# Fitting a helical minibinder to a polyketide cyclase

How do you cover an oily surface that has positive charges along its edge? This site on a polyketide cyclase from the Terrabacteria group mixes valines, prolines and tryptophans with arginines, so a binder faces both groups that shun water and groups that resist losing it.

Target sequence: MRPAYRFLTTWVLDAPREEVWQAVSEVERWPEWWRGVEAVQELEHGDDDGLGSVYRHRWRSRLPYTVGFDMRTTRIERLHVLEGEASGELQGFGRWRFYEDEATAVTYEWVVRTRRPWMNAVAPVGRPVFVWSHNVVMRWGGECLARRLGARLLARS

Starting minibinder, 75 residues: DLEIEVKLLKKGAQVLMEKNIDIETLKHLIDIFEAVIEDMEENAEDDDEESKELKEEFKMAKSIAEKLLKKAENQ

In silico complex, binder last:
Amino acid sequence: MRPAYRFLTTWVLDAPREEVWQAVSEVERWPEWWRGVEAVQELEHGDDDGLGSVYRHRWRSRLPYTVGFDMRTTRIERLHVLEGEASGELQGFGRWRFYEDEATAVTYEWVVRTRRPWMNAVAPVGRPVFVWSHNVVMRWGGECLARRLGARLLARS
Amino acid sequence: DLEIEVKLLKKGAQVLMEKNIDIETLKHLIDIFEAVIEDMEENAEDDDEESKELKEEFKMAKSIAEKLLKKAENQ
Repeated sequence: MRPAYRFLTTWVLDAPREEVWQAVSEVERWPEWWRGVEAVQELEHGDDDGLGSVYRHRWRSRLPYTVGFDMRTTRIERLHVLEGEASGELQGFGRWRFYEDEATAVTYEWVVRTRRPWMNAVAPVGRPVFVWSHNVVMRWGGECLARRLGARLLARS
Repeated sequence: DLEIEVKLLKKGAQVLMEKNIDIETLKHLIDIFEAVIEDMEENAEDDDEESKELKEEFKMAKSIAEKLLKKAENQ
């Protein structure tokens, strides 16, 4: 698993947690609103709550290539946690957490490694590019989610 | 940490100069750097010192790759 990248993204939205949860948990609909998510396809059906489902993702930042990976849902706590395990070009896990106070705070922990072959030749360039690429798609996510919900993005990090 | 990314990009630029990088990889890197720089210029709302330094390091890396490509194409 070395080297692994660790990201933590936070979005604060002036929308009810239920609405934020629904938008994020309906993973197959991400291409409808999340700029950079080109495709999500269900490969395996989970139980009644969605546990064990597998979705195939294809993503593109501003870079001239796509990234593909499969996400297996490993934990669902309605309105609180959505977690999955990644395999493919990205390997690791992702964990969404949802908090409601006056507004809804969403955190996404993303811990992965990548197998992009071209990065082997120029490894020290690869990390800054990958970090930038992740930050771009997550910036789009917060902006697009706010737009999808008719809400304001009050803060992000 | 932006300071870490700046340091790695400086080292990456040095690696470009020390290794014999093929033409296709150089073209790919130039495309990548251009996309990064363009995004940073379009979204320069919080340009602190580290963000400005990172942008300059990507520009430097792109410039080096471009010179290497020109040299390789002129052999």

All structures and binding effects described here are computed, and none has been measured.

The binder's first two helices make most of the starting contacts, while helix 3 contributes F58. Every swap is made in the binder, and each variant is built on and compared with the current lead, initially the starting design.

## The nonpolar center and its edges

Q: Binder V36, in helix 2, rests against target W132, while M60, in helix 3, has no lasting target contact. What does V36I/M60N do?

A: It is predicted to strengthen binding and becomes the current lead. I36 keeps target W132 and adds V129, while N60 stays out of contact. The extra carbon may fill a small gap, although neither swap is tested alone.

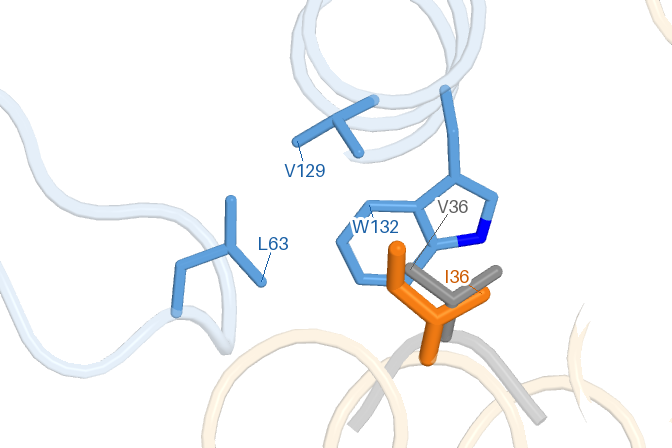
V36I beside target L63, V129 and W132, with the old side chain gray, the new one orange and target residues blue. Dashes in these pictures mark polar contacts in a single prediction; some don't hold up in repeat predictions, and the text doesn't count them.

Q: Binder L16, in helix 1, grazes target V122, and N43, in helix 2, grazes target R139. How does L16W/N43W fare?

A: The calculation strongly disfavors it, so the lead stands. No reliable bound arrangement emerges, perhaps because these edge positions cannot accommodate tryptophan's broad rings.

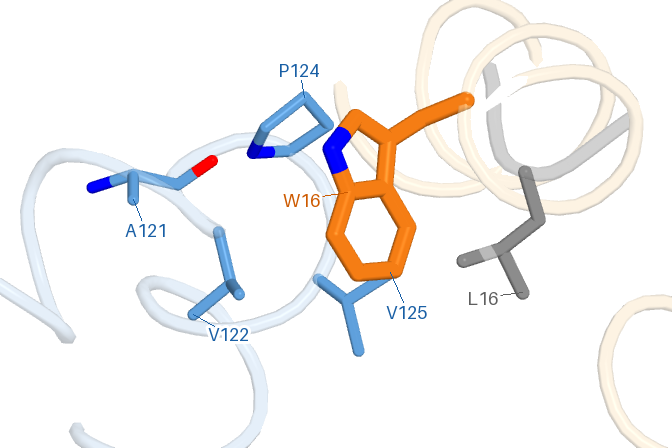
L16W beside target A121, V122, P124 and V125.

Q: Binder G12, in helix 1, brushes target P124 and V125, and I36 lies against target V129 and W132. What about G12W/I36F?

A: This is a much poorer predicted binder and is dropped. Its placement on the target is uncertain. Either new ring could plausibly hold the surfaces apart.

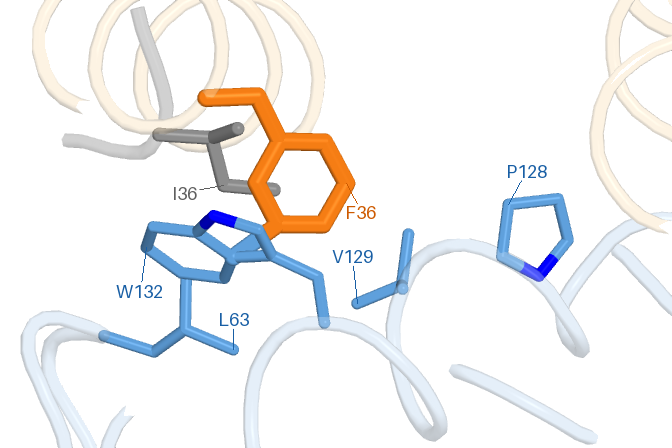
I36F beside target L63, P128, V129 and W132.

Q: Binder V15, in helix 1, contacts target P124, D31 skims target P64, and L68 has no steady target partner. What follows from V15M/D31A/L68A?

A: The swaps are expected to enhance affinity and are carried forward. M15 spans target V122 and P124, and binder L16 settles against V122, although binder E5 leaves target V131. Neither alanine makes lasting contact. The longer reach at 15 may help, as may removing a charge near proline.

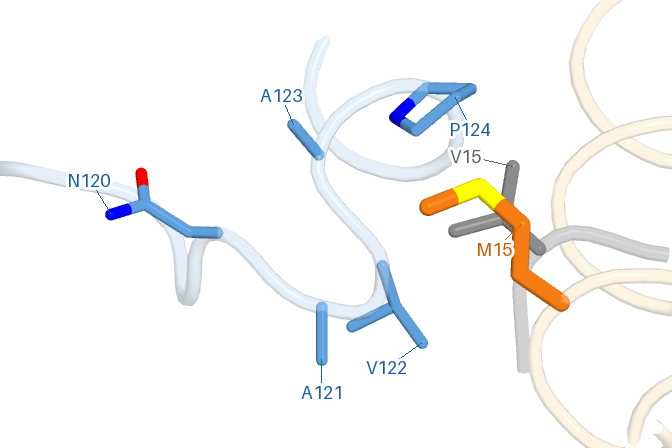
V15M beside the target stretch from N120 to P124.

Q: With binder L16 now against target V122, what does L16Y do alone?

A: It is predicted to weaken binding greatly, so leucine stays. No dependable complex is modelled. A rigid aromatic ring probably fits this spot poorly, which would also agree with the tryptophan variant.

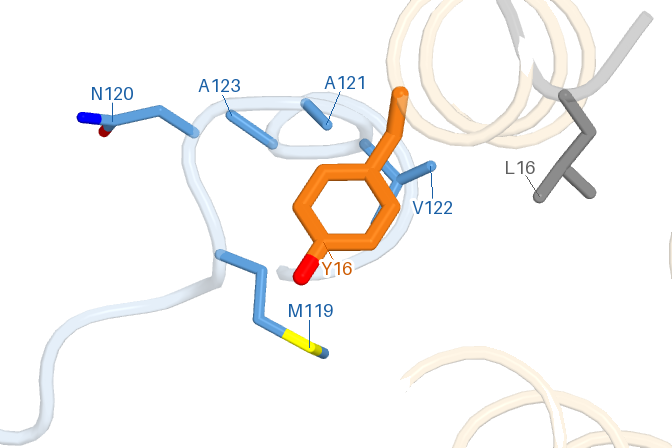
L16Y laid onto the earlier design's pose, beside target M119 to A123.

## The arginine rim and neighboring packing

Q: Binder E5 forms a salt bridge with target R127 and touches P128, while E38 pairs with target R62. How does E5A/E38R compare?

A: It is heavily disfavored by the calculation and set aside. Both salt bridges vanish, and A5 only brushes target P128. New packing by binder I21 and I32 apparently cannot compensate, and R38 may also repel target R62.

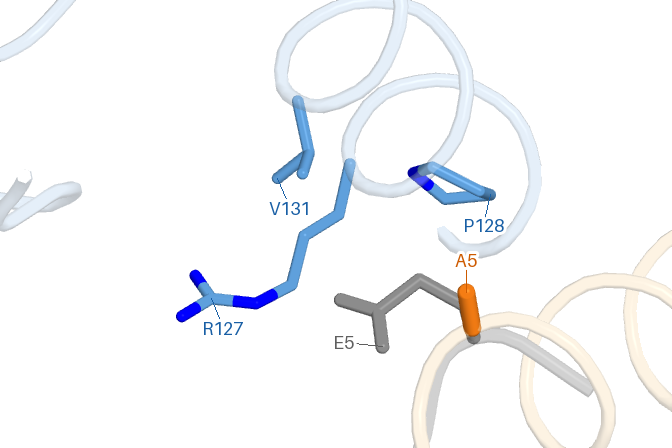
E5A beside target R127, P128 and V131.

Q: Binder loop residue I21 lightly touches target A121 and V122, while E38 and E42 both pair with target R62. What happens with I21Q/E38K/E42P?

A: Expected affinity is sharply reduced, and the lead is unchanged. Q21 keeps the faint contacts, but K38 and P42 lose their salt bridges. Lost charge pairing is a likely cause, and proline may also distort helix 2.

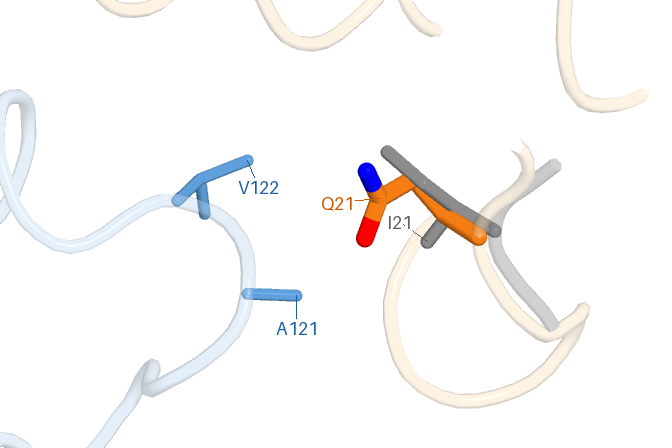
I21Q beside target A121 and V122.

Q: Binder L8 lies against target P124, R127 and P128, F33 against target V125, and N43 against target R139. Where does L8E/F33R/N43L land?

A: It is a far poorer predicted binder and is discarded. With no trustworthy pose, contacts cannot explain why, though placing arginine's charge against a valine is probably costly.

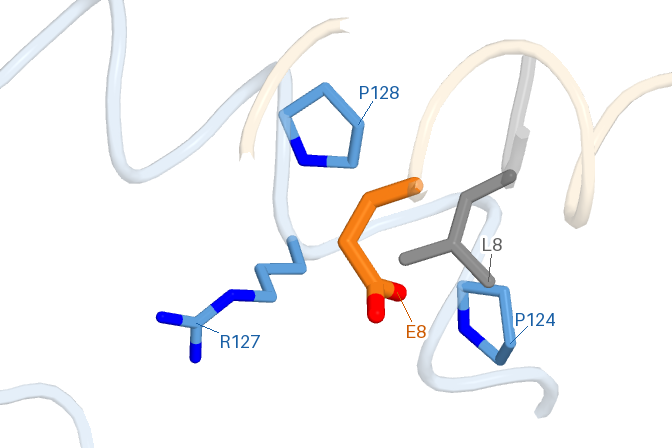
L8E beside target P124, R127 and P128.

Q: Binder I32 nestles among target L63, W118 and V129, E42 pairs with target R62, and F58 meets target P128. What does I32S/E42W/F58D bring?

A: Predicted binding weakens greatly, and the lead holds. The variant cannot be placed with confidence. Two nonpolar side chains turn polar and an acid is removed, and any of these could be responsible.

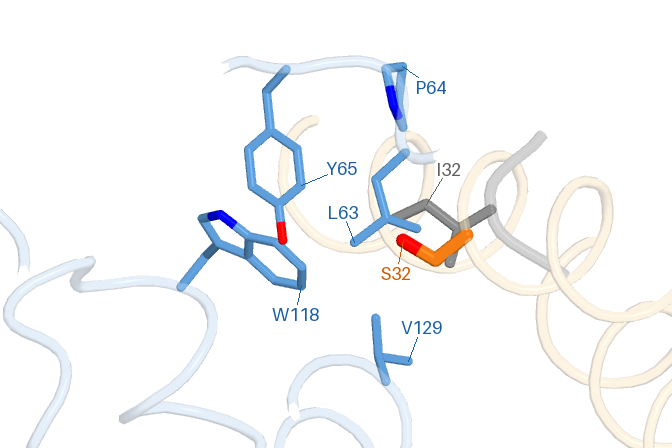
I32S beside target L63, W118 and V129.

## The proline ridge and the patch around target W118

Q: Binder L8 touches target P124, R127 and P128, M15 touches target V122 and P124, and I36 touches target V129 and W132. What is the effect of L8I/M15V/I36V?

A: The calculation disfavors it, and it is not kept. I8 loses target P124, V15 loses V122, and V36 loses V129. Shortening 15 and 36 undoes earlier packing gains, so the loss need not come from position 8.

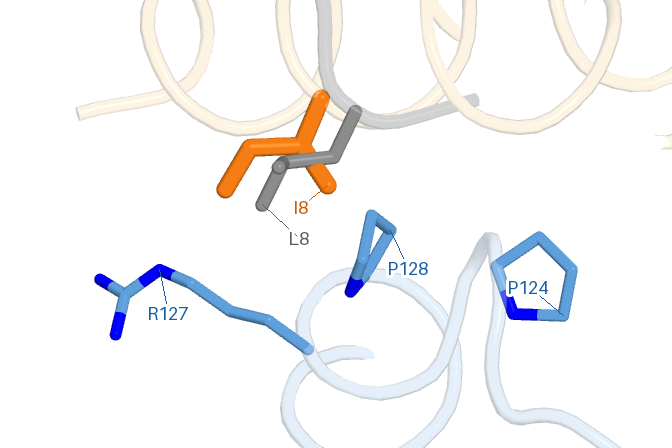
L8I beside target P124, R127 and P128.

Q: Binder I4 leans on target R127, and I32 sits among target L63, W118 and V129. How does I4A/I32M perform?

A: It is expected to reduce affinity, leaving the lead in place. A4 loses contact, M32 trades target V129 for Y65, and binder E5, K11 and L16 each lose packing. A looser helix 1 may account for the result.

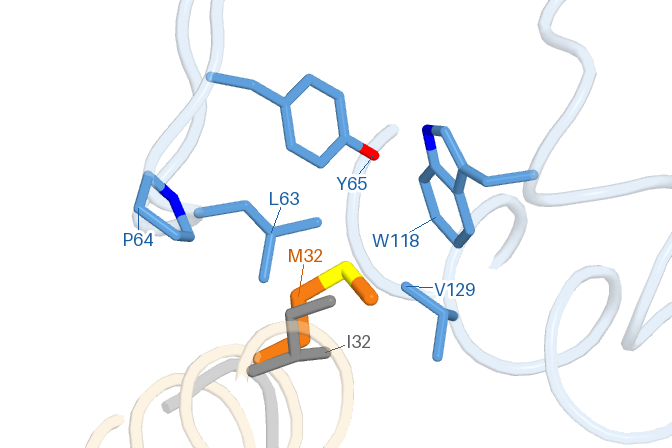
I32M beside target L63, Y65, W118 and V129.

Q: Binder K11 rests on target P124, I21 grazes target A121 and V122, and K55 makes no steady target contact. What comes of K11A/I21L/K55H?

A: The result is a poorer predicted binder, which is passed over. A11 only skims target P124, L21 skims V122, H55 stays clear, and binder L16 loses its packing. Lysine's hydrocarbon stem may be useful cover for the proline ring.

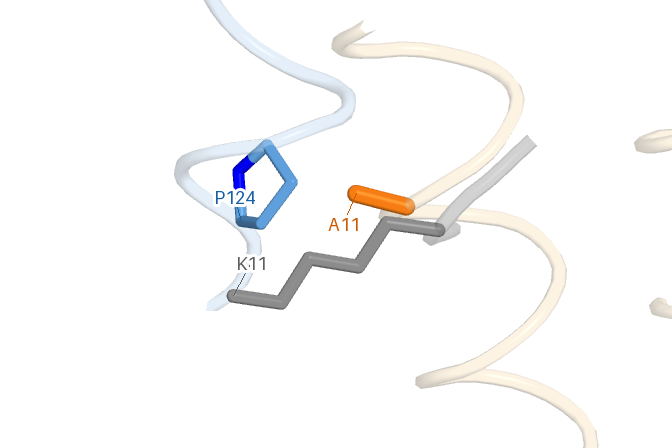
K11A beside target P124.

Q: Binder loop residue K19 just reaches target A121, and I32 still meets target L63, W118 and V129. What about K19V/I32F?

A: It is predicted to weaken binding and is left behind. F32 keeps those partners and adds target P64 and Y65, but V19 loses touch, and binder L9 and L16 part from target P128 and V122. Added bulk on helix 2 may unseat helix 1.

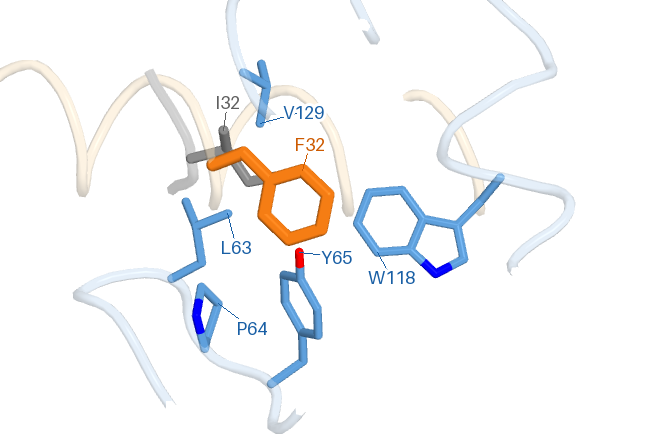
I32F beside target L63, P64, Y65, W118 and V129.

Q: Binder L8 covers target P124, R127 and P128, M15 covers target V122 and P124, and E53 has no stable target contact. How does L8N/M15L/E53D do?

A: Favored by the calculation, it becomes the current lead. N8 retains both prolines, L15 keeps methionine's partners, and D53 stays clear. Binder E5 gains target V131, and I32 gains target P64. Leucine may seat the helix better, but the contacts single out no cause.

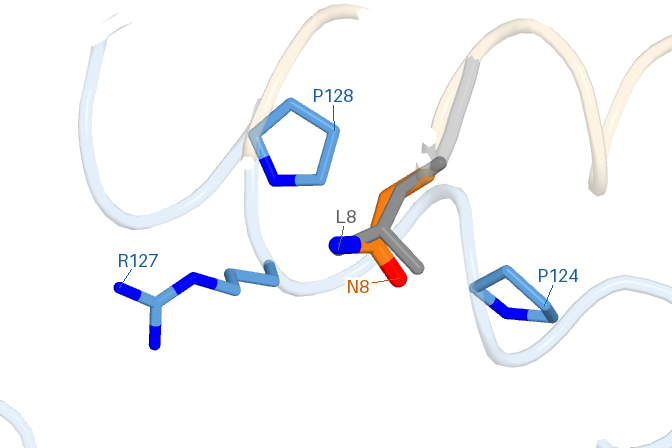
L8N beside target P124, R127 and P128.

## Along the target from M119 to W132

Q: Binder I4 contacts target R127, N8 contacts target P124 and P128, and H28, in helix 2, contacts target M119. What does I4V/N8I/H28I change?

A: Expected affinity falls, so the lead stays. I8 meets target R127 and P128, V4 loses contact, and I28 merely grazes target W118. Binder L16 gains target V125, but E5 and K11 lose their proline contacts. Shortening position 4 is one plausible cause, echoing the alanine variant.

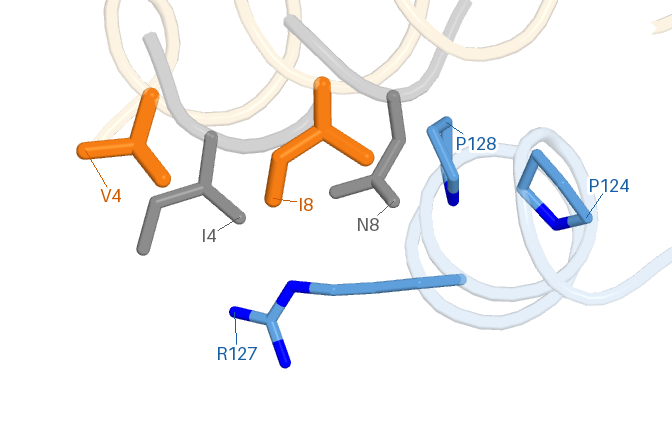
N8I and I4V beside target P124, R127 and P128.

Q: Binder A13 has no steady target partner, L16 presses on target V122, and H28 on target M119. What is the outcome of A13Q/L16I/H28I?

A: This is a better predicted binder and takes over as the current lead. I28 keeps target M119, I16 eases away from V122, and Q13 stays clear. Binder K19 gains a hydrogen bond to the backbone of target A121, while I32 loses target P64. That bond, or a more nonpolar partner for methionine, may explain the gain.

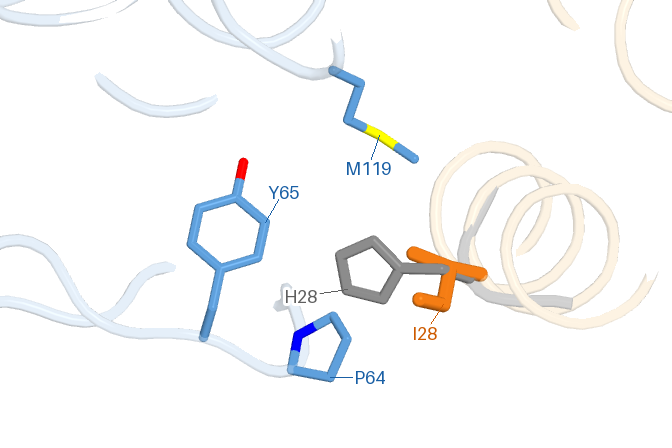
H28I beside target P64, Y65 and M119.

Q: Binder N8 now lies against target P124, R127 and P128. What does N8I do by itself?

A: It is predicted to strengthen binding and is adopted. The binder shifts, placing I8 against target P128, V129 and W132, and I4 against P128, V131 and W132. Binder E5 gives up its salt bridge to target R127, a loss the new nonpolar packing seems to outweigh. Earlier I8 variants had different surrounding swaps and lacked these W132 contacts, so context probably matters.

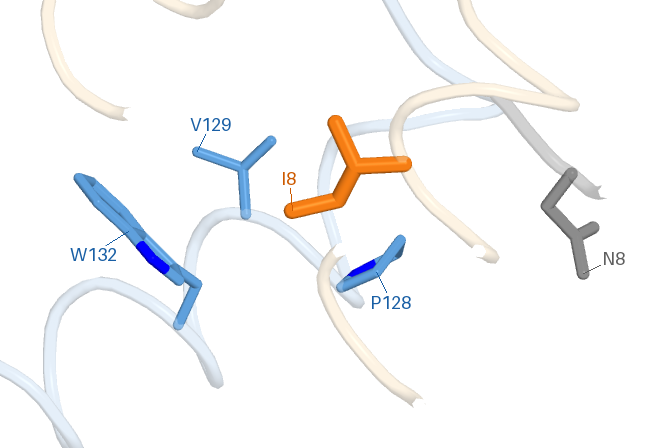
N8I beside target P128, V129 and W132, with the old binder laid onto the new pose.

Q: Binder K7 touches target P128, I8 touches target P128, V129 and W132, and A31 touches target P64. How does K7E/I8N/A31D fare?

A: It is disfavored by the calculation and not retained. E7 and D31 lose contact, and the binder shifts back: N8 returns to target P124, R127 and P128, and I4 and E5 to R127. This mirrors the single swap, suggesting that losing I8 contributes.

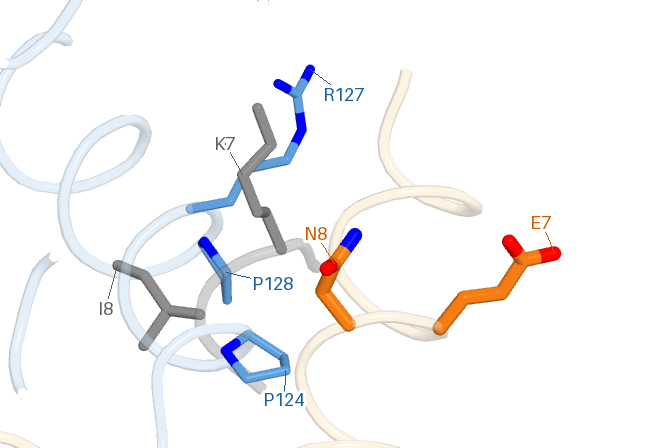
I8N and K7E beside target P124, R127 and P128, with the old binder laid onto the new pose.

## The whole interface

The overall best design carries L8I/A13Q/V15L/L16I/H28I/D31A/V36I/E53D/M60N/L68A. It is a far better predicted binder than the start, with a confidently modelled interface.

Final sequence: DLEIEVKILKKGQQLIMEKNIDIETLKILIAIFEAIIEDMEENAEDDDEESKDLKEEFKNAKSIAEKALKKAENQ

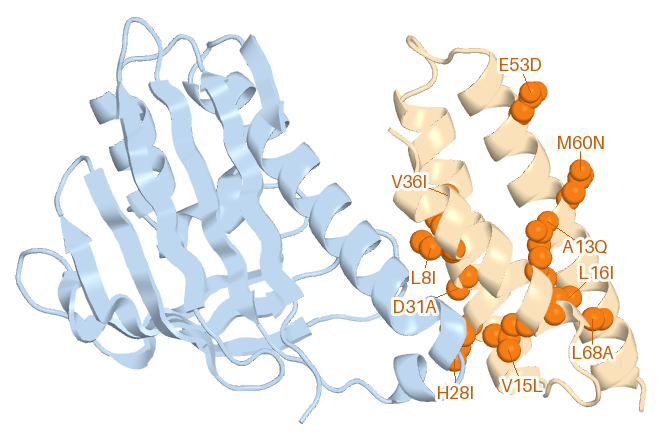
The final complex, with the target pale blue, the binder pale orange and side chains that differ from the start as orange spheres.

The predictions favor medium-sized aliphatic side chains across the center. On binder helix 1, I4 and I8 cover target P128 and W132, L15 spans target V122 and P124, and K11 also rests on P124. On helix 2, I28 meets target W118 and V122, L29 meets V122, I32 meets V129, and I36 meets W132. Small binder A31 and A35 fit against target P64 and W132, respectively.

At the rim they favor acids, with binder D39 pairing with target R62 and R139, and E42 with target R35 and R62. The salt bridge to target R127 can be traded for nonpolar packing.

The clearest thing to avoid is an aromatic ring at binder position 16, where tyrosine is tested alone. Combined swaps also argue, less directly, against large rings at 12 and 36, replacing I32, shortening 4 or 11, charging F33 or F58, and removing the acids at 38 and 42.